# Side-chain replacements in a minibinder against an SRPBCC domain-containing protein

A glutamate, followed along its strand by two isoleucines, places a negative charge beside a hydrophobic patch on the target, an SRPBCC domain-containing protein from a Bacteroidota bacterium. None of the binders described here was made or assayed; all structures and outcomes were computed.

Target sequence: MNSTESAVIEGTLCKEVIINAPVSKVWKALTEKEQIDQWFMPPENFKPEIGNTFKMTGSKDGVSYPHTCTITEIIPEKILAYTWSISAIDGETLVTWELQEMNSGTKLTLTHSNWDKVKFNTTAISTNDYINGWNHFTNKLKEYSETL

Starting binder sequence: LREAYELLARAFRFFIRVLRERGERDAAREFERYLRRLEELARNGNAREFIRELRALQRFFRGFQRARRNGSIRWPSYIRYIKRVFRYALEDAQ

Co-folded model of the target and the binder:
Amino acid sequence: MNSTESAVIEGTLCKEVIINAPVSKVWKALTEKEQIDQWFMPPENFKPEIGNTFKMTGSKDGVSYPHTCTITEIIPEKILAYTWSISAIDGETLVTWELQEMNSGTKLTLTHSNWDKVKFNTTAISTNDYINGWNHFTNKLKEYSETL
Amino acid sequence: LREAYELLARAFRFFIRVLRERGERDAAREFERYLRRLEELARNGNAREFIRELRALQRFFRGFQRARRNGSIRWPSYIRYIKRVFRYALEDAQ
């Protein structure tokens, strides 16, 4: 069996990026609303506090997909995690951003997990859309953080 | 030590608030007592005592978690968060 397509492995999508910027700058890019607006889907009601619920709207093929997210972990300059809920999916997934300080930059690890615990209620989107979206947004985060 | 205390306080203030909302009055009071002691030790720069108290809090949390395994509080993501908070707080205090 031959597959050339990236896949969610055991219910988890994982992406690692090396960012040539200090961990403090990458952390601010992840946690300050005005900075998030520059690289990501602009969040409504974002506060970097555990339990805070915020909203973002993605789109595909002219269709809007509102996301509702609740922060479940926040450890300064190390971990930001939040739930990920959209109407196209029955259940909730989890997004985890992890930062590790390197000698000359930051190792960023994004995981999007619990895909094995949810079900799409449409065929218009799939996990491949999230694989592509995260590639796009992590590249934008890298570029933004390196120009700070 | 202050940064370690602040990590613990952020996580446990949220947890304590939830415990009170759920009627876990005695547990909430015990977690608050640990936080007050840790704050004092951090303020005084008493690192060895801070680490001892932090490990005592960790043991208390594990016991609380086990006692509530089948109870009304089931927060797998919060458990993961607290475990990480303990790890990073210990690293910072050492």

The 94-residue binder met the target through its first and fourth helices. Each trial was made on the running best, initially the starting design, and compared with it.

## Trial 1

Binder arginine 80 was changed to leucine and tyrosine 88 to phenylalanine. Arg80 had formed a salt bridge with target Glu73 and a hydrogen bond to Thr96, while Tyr88 had rested against target Ile75 and Lys78. Predicted affinity fell sharply, and no reliable binding pose emerged. The lost charge was a plausible cause, although the tyrosine hydroxyl disappeared too.

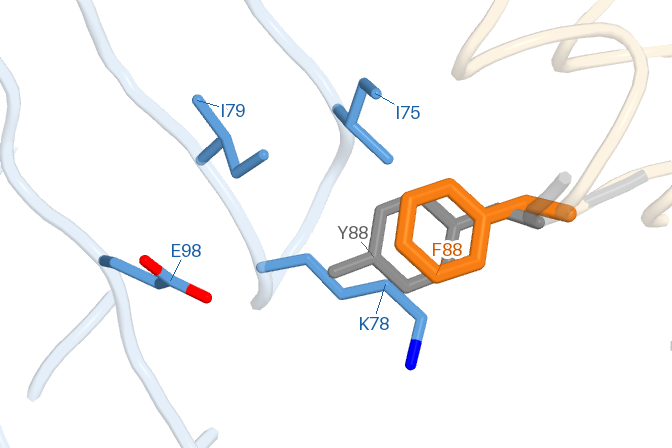
Tyrosine 88 to phenylalanine, with the old side chain in gray, the new one in orange, and target Ile75, Lys78, Ile79 and Glu98 in blue. Here and below, any dashes link polar atoms that lie close in one sampled model; the text goes by what most predictions agree on, which may be fewer bonds.

## Trial 2

The binder replacements were arginine 10 to asparagine and serine 77 to alanine. Arg10 had grazed target Ile50, Ile74 and Pro76, and Ser77 had lain against target Thr72. Predicted affinity fell. Ala77 still met Thr72, whereas Asn10 brushed only Ile50, small differences that did not clearly explain the decline.

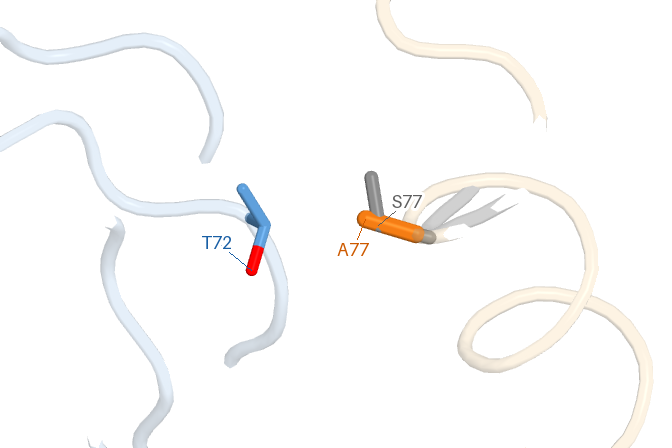
Serine 77 to alanine, beside target Thr72.

## Trial 3

Binder phenylalanine 14 was changed to tyrosine and tyrosine 81 to glutamine. Phe14 had covered target Ile50 and Gly51. Tyr81 had nestled against target Ile50, Glu73, Ile74 and Ile75, hydrogen bonding to the Ile74 backbone. A steep fall in predicted affinity followed, leaving the binder's placement uncertain. Glutamine probably could not fill the ring's space, and the added hydroxyl at position 14 may also have interfered.

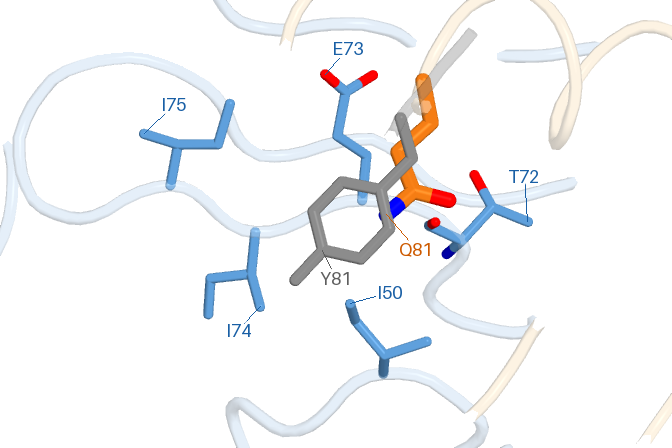
Tyrosine 81 to glutamine, with target Ile50, Glu73, Ile74 and Ile75.

## Trial 4

This trial changed binder tyrosine 81 to leucine and arginine 84 to asparagine. Tyr81 had bonded to the target backbone, and Arg84 had paired with target Glu73 while leaning on Ile79. Predicted affinity fell a long way, with no dependable model of the complex. Leucine's side chain cannot hydrogen bond and asparagine is short and neutral, so either could have been responsible.

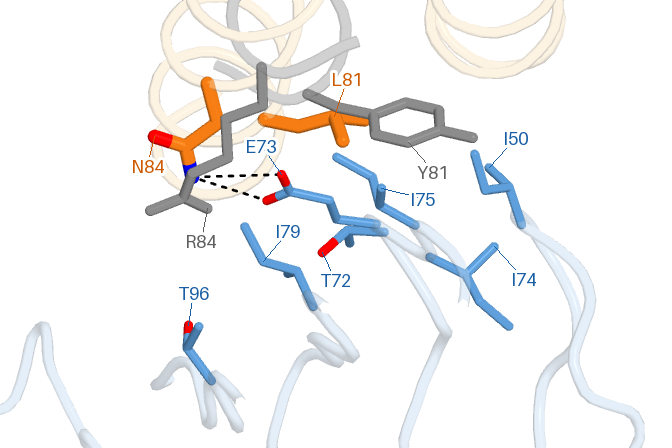
Tyrosine 81 to leucine and arginine 84 to asparagine, near target Ile50, Glu73, Ile74 and Ile79.

## Trial 5

Binder leucine 57, in the third helix, was changed to isoleucine, and isoleucine 73, in a loop, to tyrosine. Neither had touched the target consistently. Predicted affinity rose, and both replacements entered the running best. The new residues also lacked steady target contacts, so the interface offered no direct explanation.

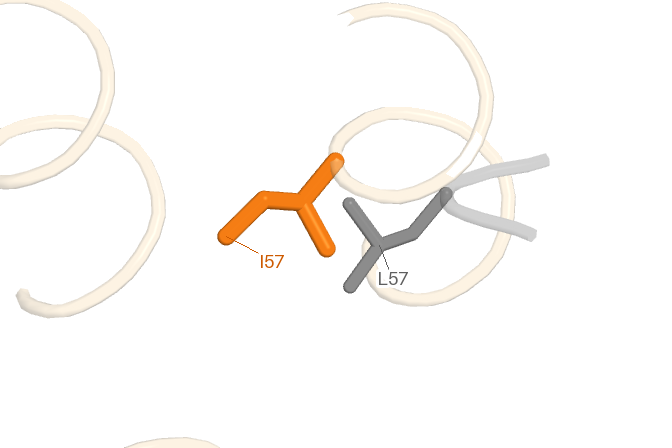
Leucine 57 to isoleucine, with no target residue close enough to draw.

## Trial 6

Binder tyrosine 81 was changed to leucine and arginine 84 to aspartate. The tyrosine had bonded to the backbone of target Ile74, and the arginine had paired with target Glu73. The result was a large fall in predicted affinity and an unresolved pose. Aspartate might repel Glu73, but neutral asparagine had also fared badly, and both variants lacked Tyr81.

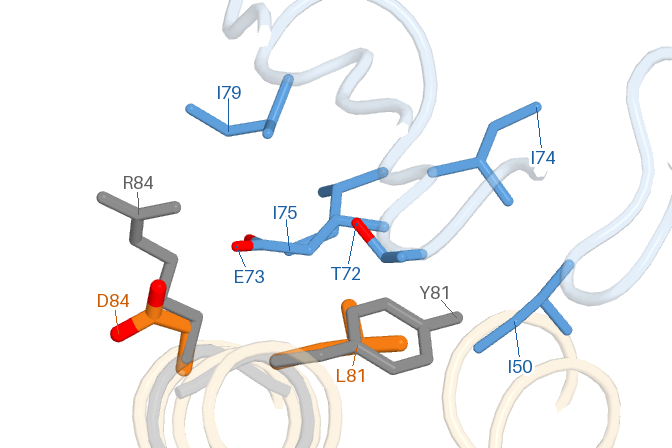
Tyrosine 81 to leucine and arginine 84 to aspartate, overlaid on the earlier pose near target Glu73, Ile74 and Ile79.

## Trial 7

Three binder replacements came together: arginine 17 to valine, arginine 80 to asparagine and arginine 84 to tyrosine. Arg17 had skimmed target Ile50, the other two had formed salt bridges with target Glu73, and Arg80 had also bonded to target Thr96. Predicted affinity fell heavily, and the binder could not be placed reliably. Depriving Glu73 of its positive partners seemed the likeliest reason.

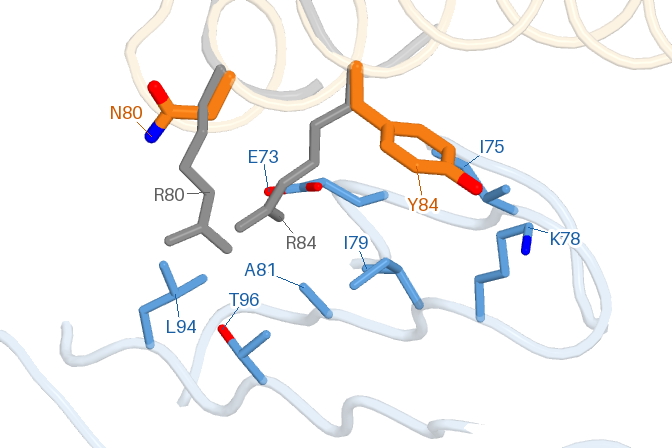
Arginine 84 to tyrosine and arginine 80 to asparagine, overlaid on the earlier pose near target Glu73, Ile79 and Thr96.

## Trial 8

Binder leucine 7 was changed to methionine, arginine 80 to glutamine and arginine 84 to isoleucine. Leu7 had touched target Ile75, and both arginines had engaged target Glu73. Predicted affinity again fell sharply, without a trustworthy pose. A different neutral pair had thus also fared badly, consistent with a need for charge, though the methionine's effect was not separated.

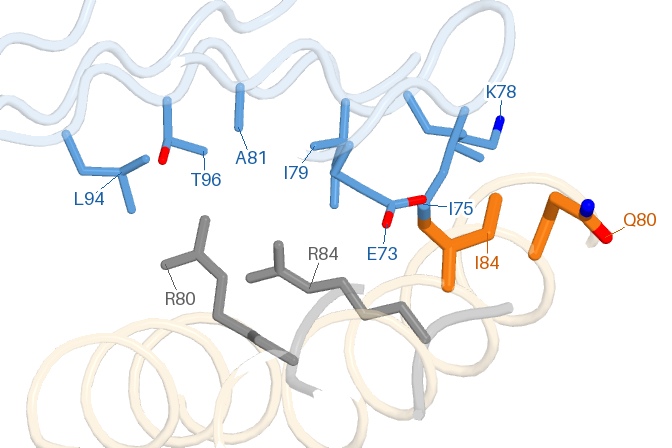
Arginine 84 to isoleucine and arginine 80 to glutamine, with target Glu73, Ile79 and Thr96.

## Trial 9

The binder replacements were phenylalanine 14 to proline, arginine 80 to asparagine and tyrosine 88 to glutamine. On the target, the phenylalanine had met Ile50 and Gly51, the arginine Glu73 and Thr96, and the tyrosine Ile75 and Lys78. Predicted affinity fell far below that of the running best, and the arrangement of the complex was uncertain. Beyond the loss of contacting side chains, proline may have distorted the first helix.

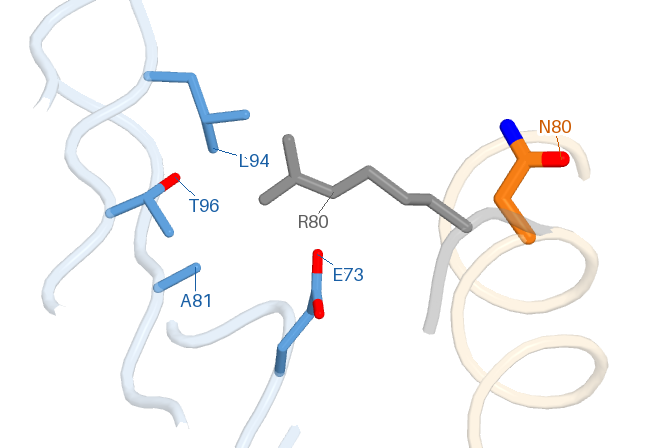
Arginine 80 to asparagine, overlaid on the earlier pose near target Glu73, Ala81, Leu94 and Thr96.

## Trial 10

In the binder's fourth helix, serine 77 was changed to leucine and aspartate 92 to tryptophan. Ser77 had touched target Thr72, while Asp92 had no regular partner. Predicted affinity rose, and both replacements were kept.

Leu77 reached target Leu94 as well as Thr72, and Trp92 settled against target Ile75. Binder Tyr73 now lay against target Glu92, and binder Arg74 formed a salt bridge with that glutamate while touching target Thr70. In exchange, binder Tyr78, Arg80 and Tyr81 lost their respective contacts with target Ile50, Thr96 and Ile75. Greater hydrophobic coverage toward both ends of the helix probably helped, but neither replacement could be credited alone.

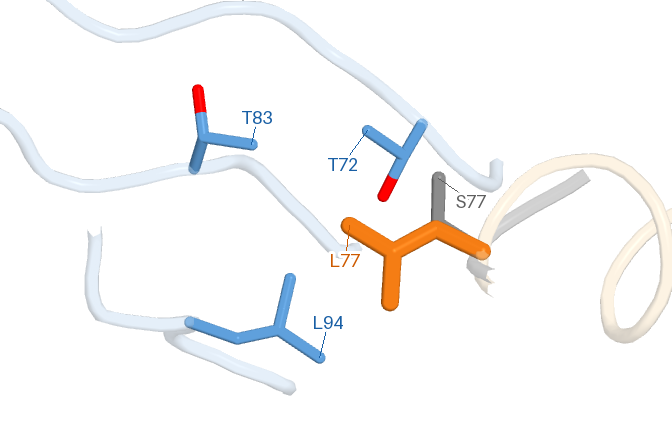
Serine 77 to leucine, with target Thr72, Thr83 and Leu94.

## Trial 11

Binder phenylalanine 12 was changed to leucine, leucine 35 to alanine and alanine 47 to arginine. None had made lasting contact with the target. Predicted affinity stayed about level, and the replacements were not kept. The new residues likewise found no steady partners. Elsewhere, binder Arg80 regained its bond to target Thr96 and binder Tyr73 lost its packing against target Glu92, changes that may have offset each other.

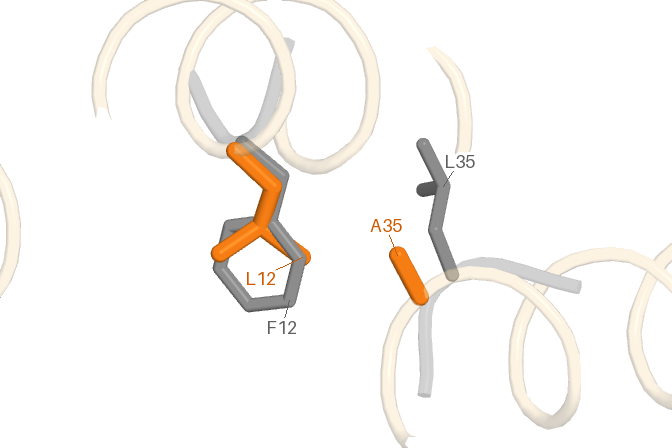
Phenylalanine 12 to leucine and leucine 35 to alanine, with no target residue near enough to show.

## Trial 12

This trial changed binder phenylalanine 14 to methionine, arginine 80 to glutamine and tyrosine 81 to asparagine. Both rings had contacted target Ile50, Tyr81 had bonded to the target backbone, and Arg80 had paired with target Glu73. Predicted affinity fell steeply, and no convincing pose remained. Losing aromatic packing and a charge together was presumably too costly.

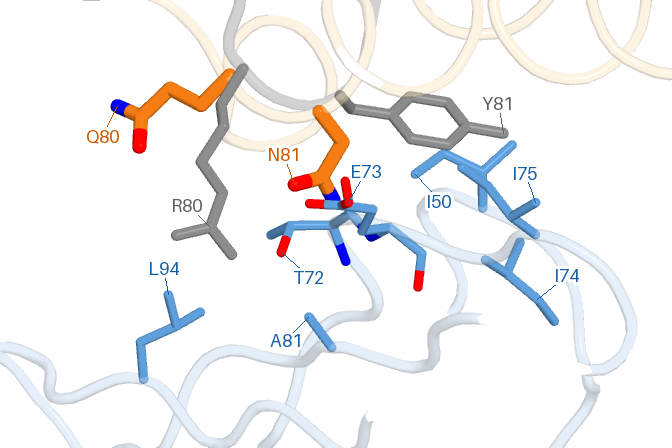
Tyrosine 81 to asparagine and arginine 80 to glutamine, overlaid on the earlier pose near target Ile50, Glu73 and Ile74.

## Trial 13

Binder leucine 7 was changed to phenylalanine, arginine 80 to leucine and tyrosine 81 to phenylalanine. Their target partners had included Ile75, Glu73 and the Ile74 backbone, respectively. There was a large fall in predicted affinity, with the pose left in doubt. Keeping a ring at position 81 did not suffice here; the missing hydroxyl, the lost charge or extra bulk at position 7 could each have contributed.

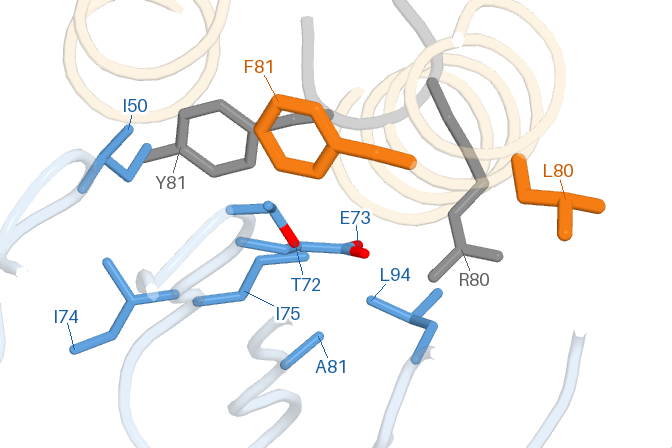
Tyrosine 81 to phenylalanine and arginine 80 to leucine, with target Ile50, Glu73, Ile74 and Ile75.

## Trial 14

The binder replacements were arginine 10 to glutamine, tyrosine 73 to histidine and isoleucine 79 to leucine. Arg10 had brushed target Ile50 and Pro76, Tyr73 had lain against and hydrogen bonded to target Glu92, and the isoleucine had no stable target contact. Predicted affinity rose, making this variant the running best. His73 kept the hydrogen bond without the packing, Gln10 grazed only Ile50, and Leu79 gained no partner. These contacts did not account for the gain.

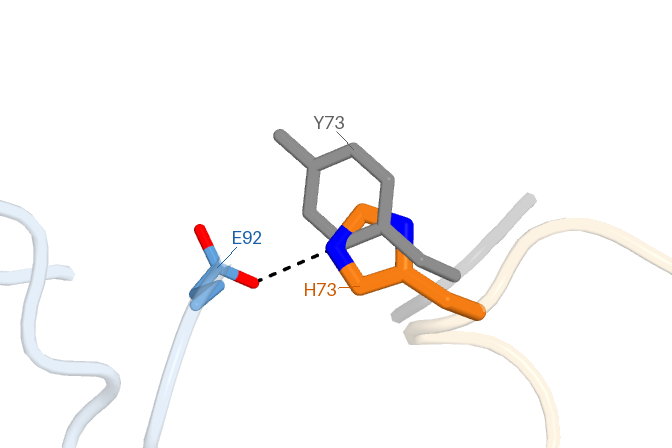
Tyrosine 73 to histidine, beside target Glu92.

## Trial 15

Binder phenylalanine 14, which had covered target Ile50 and Gly51, was changed to alanine, and arginine 80, a partner of target Glu73, to asparagine. Predicted affinity fell greatly. Ala14 still touched Ile50 but no longer reached Gly51, and Asn80 made no consistent contact. Both side chains appeared too short to do their predecessors' work, and asparagine also lacked the charge.

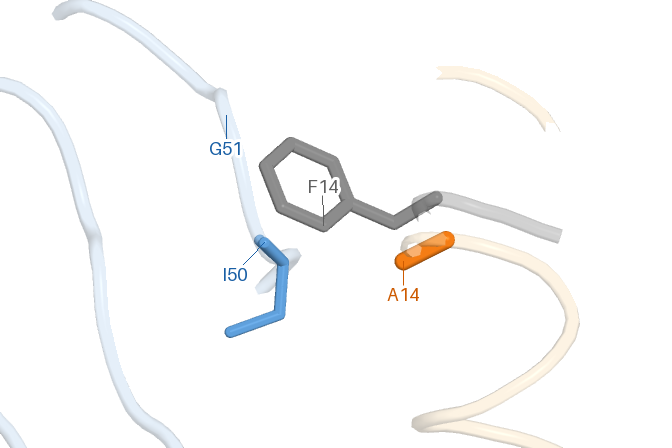
Phenylalanine 14 to alanine, with target Ile50 and Gly51.

## Trial 16

Binder leucine 7 was changed to isoleucine, arginine 84 to isoleucine and tyrosine 88 to serine. Leu7 and Tyr88 had both met target Ile75, the latter also touching Lys78, while Arg84 had paired with target Glu73 and rested on Ile79. A sharp fall in predicted affinity resulted, with no secure placement of the binder. Reduced cover over Ile75 and the lost salt bridge were both plausible causes.

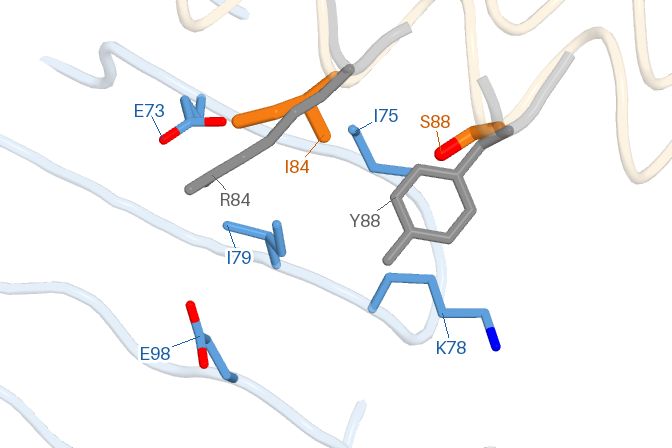
Arginine 84 to isoleucine and tyrosine 88 to serine, overlaid on the earlier pose near target Glu73, Ile75, Lys78 and Ile79.

## Trial 17

Binder glutamate 24, in a loop, was changed to aspartate, and arginine 25, in the second helix, to glutamate. Neither had steadily engaged the target. Predicted affinity was essentially unchanged, and the running best was retained. The new residues also lay outside the interface, probably explaining why even a charge reversal was tolerated.

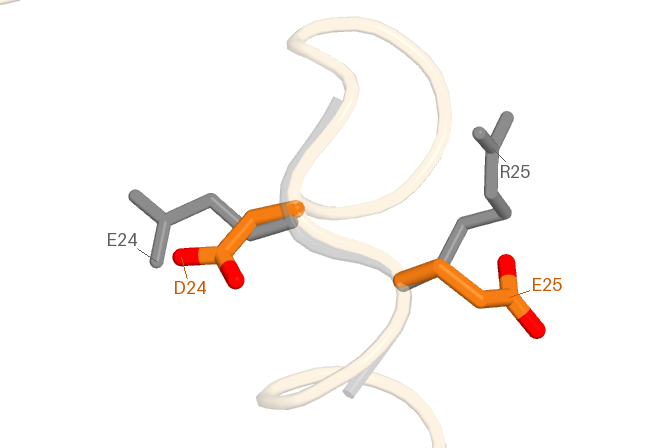
Glutamate 24 to aspartate and arginine 25 to glutamate, with no target residue within drawing range.

## Trial 18

Binder tyrosine 78 was changed to threonine and valine 85 to methionine. They had rested against target Thr72 and Ile75, respectively. Predicted affinity fell by a wide margin. Thr78 had no steady partner, Met85 only grazed target Ile74 and Ile75, and binder Leu7 lost its contact with Ile75. Threonine may have been too small, and methionine too long for the space valine had filled.

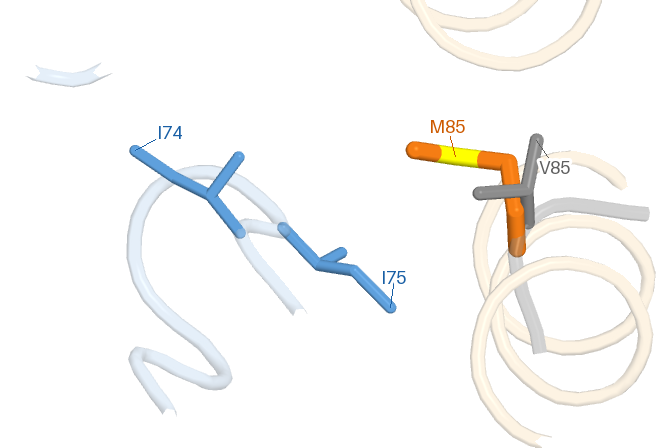
Valine 85 to methionine, with target Ile74 and Ile75.

## The final design and the target's preferences

The best design overall came from trial 14 and combined the replacements of trials 5, 10 and 14: Gln10, Ile57, His73, Leu77, Leu79 and Trp92. Its predicted affinity was far above that of the start, and its interface was modelled with confidence.

Final binder sequence: LREAYELLAQAFRFFIRVLRERGERDAAREFERYLRRLEELARNGNAREFIRELRAIQRFFRGFQRARRNGSHRWPLYLRYIKRVFRYALEWAQ

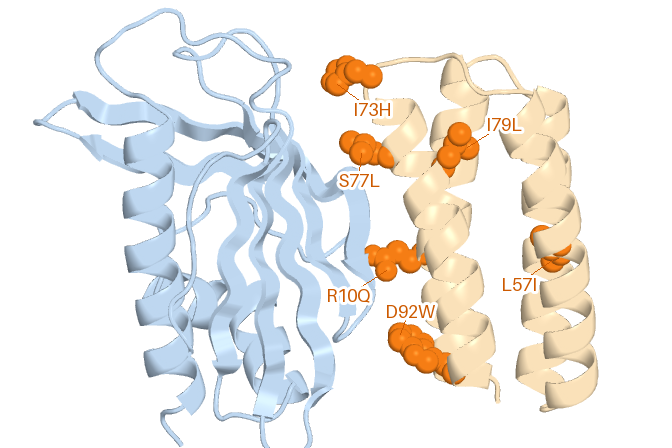
The whole final complex, with the target in pale blue, the binder in pale orange and side chains that differ from the start as orange spheres.

Because every trial combined replacements, preferences at single positions remained inferences. The predictions favored long, positive side chains at binder positions 80 and 84 to pair with target Glu73. They also favored tyrosine at 81, offering both a ring and a hydrogen bond to the target Ile74 backbone, and phenylalanine at 14 over target Ile50 and Gly51. Target Ile75 was best surrounded by hydrophobic and aromatic groups, including binder Leu7, a compact Val85, Tyr88 and Trp92. At the other end of the site, the favored design placed Leu77 on target Thr72 and Leu94, Tyr78 on Thr72, and a hydrogen-bonding His73 and positive Arg74 beside target Glu92.

The predictions argued against combinations that removed either arginine facing Glu73, stripped the contacting rings or disturbed the packing around Ile75. They favored keeping that centre intact and extending hydrophobic contact at its edges.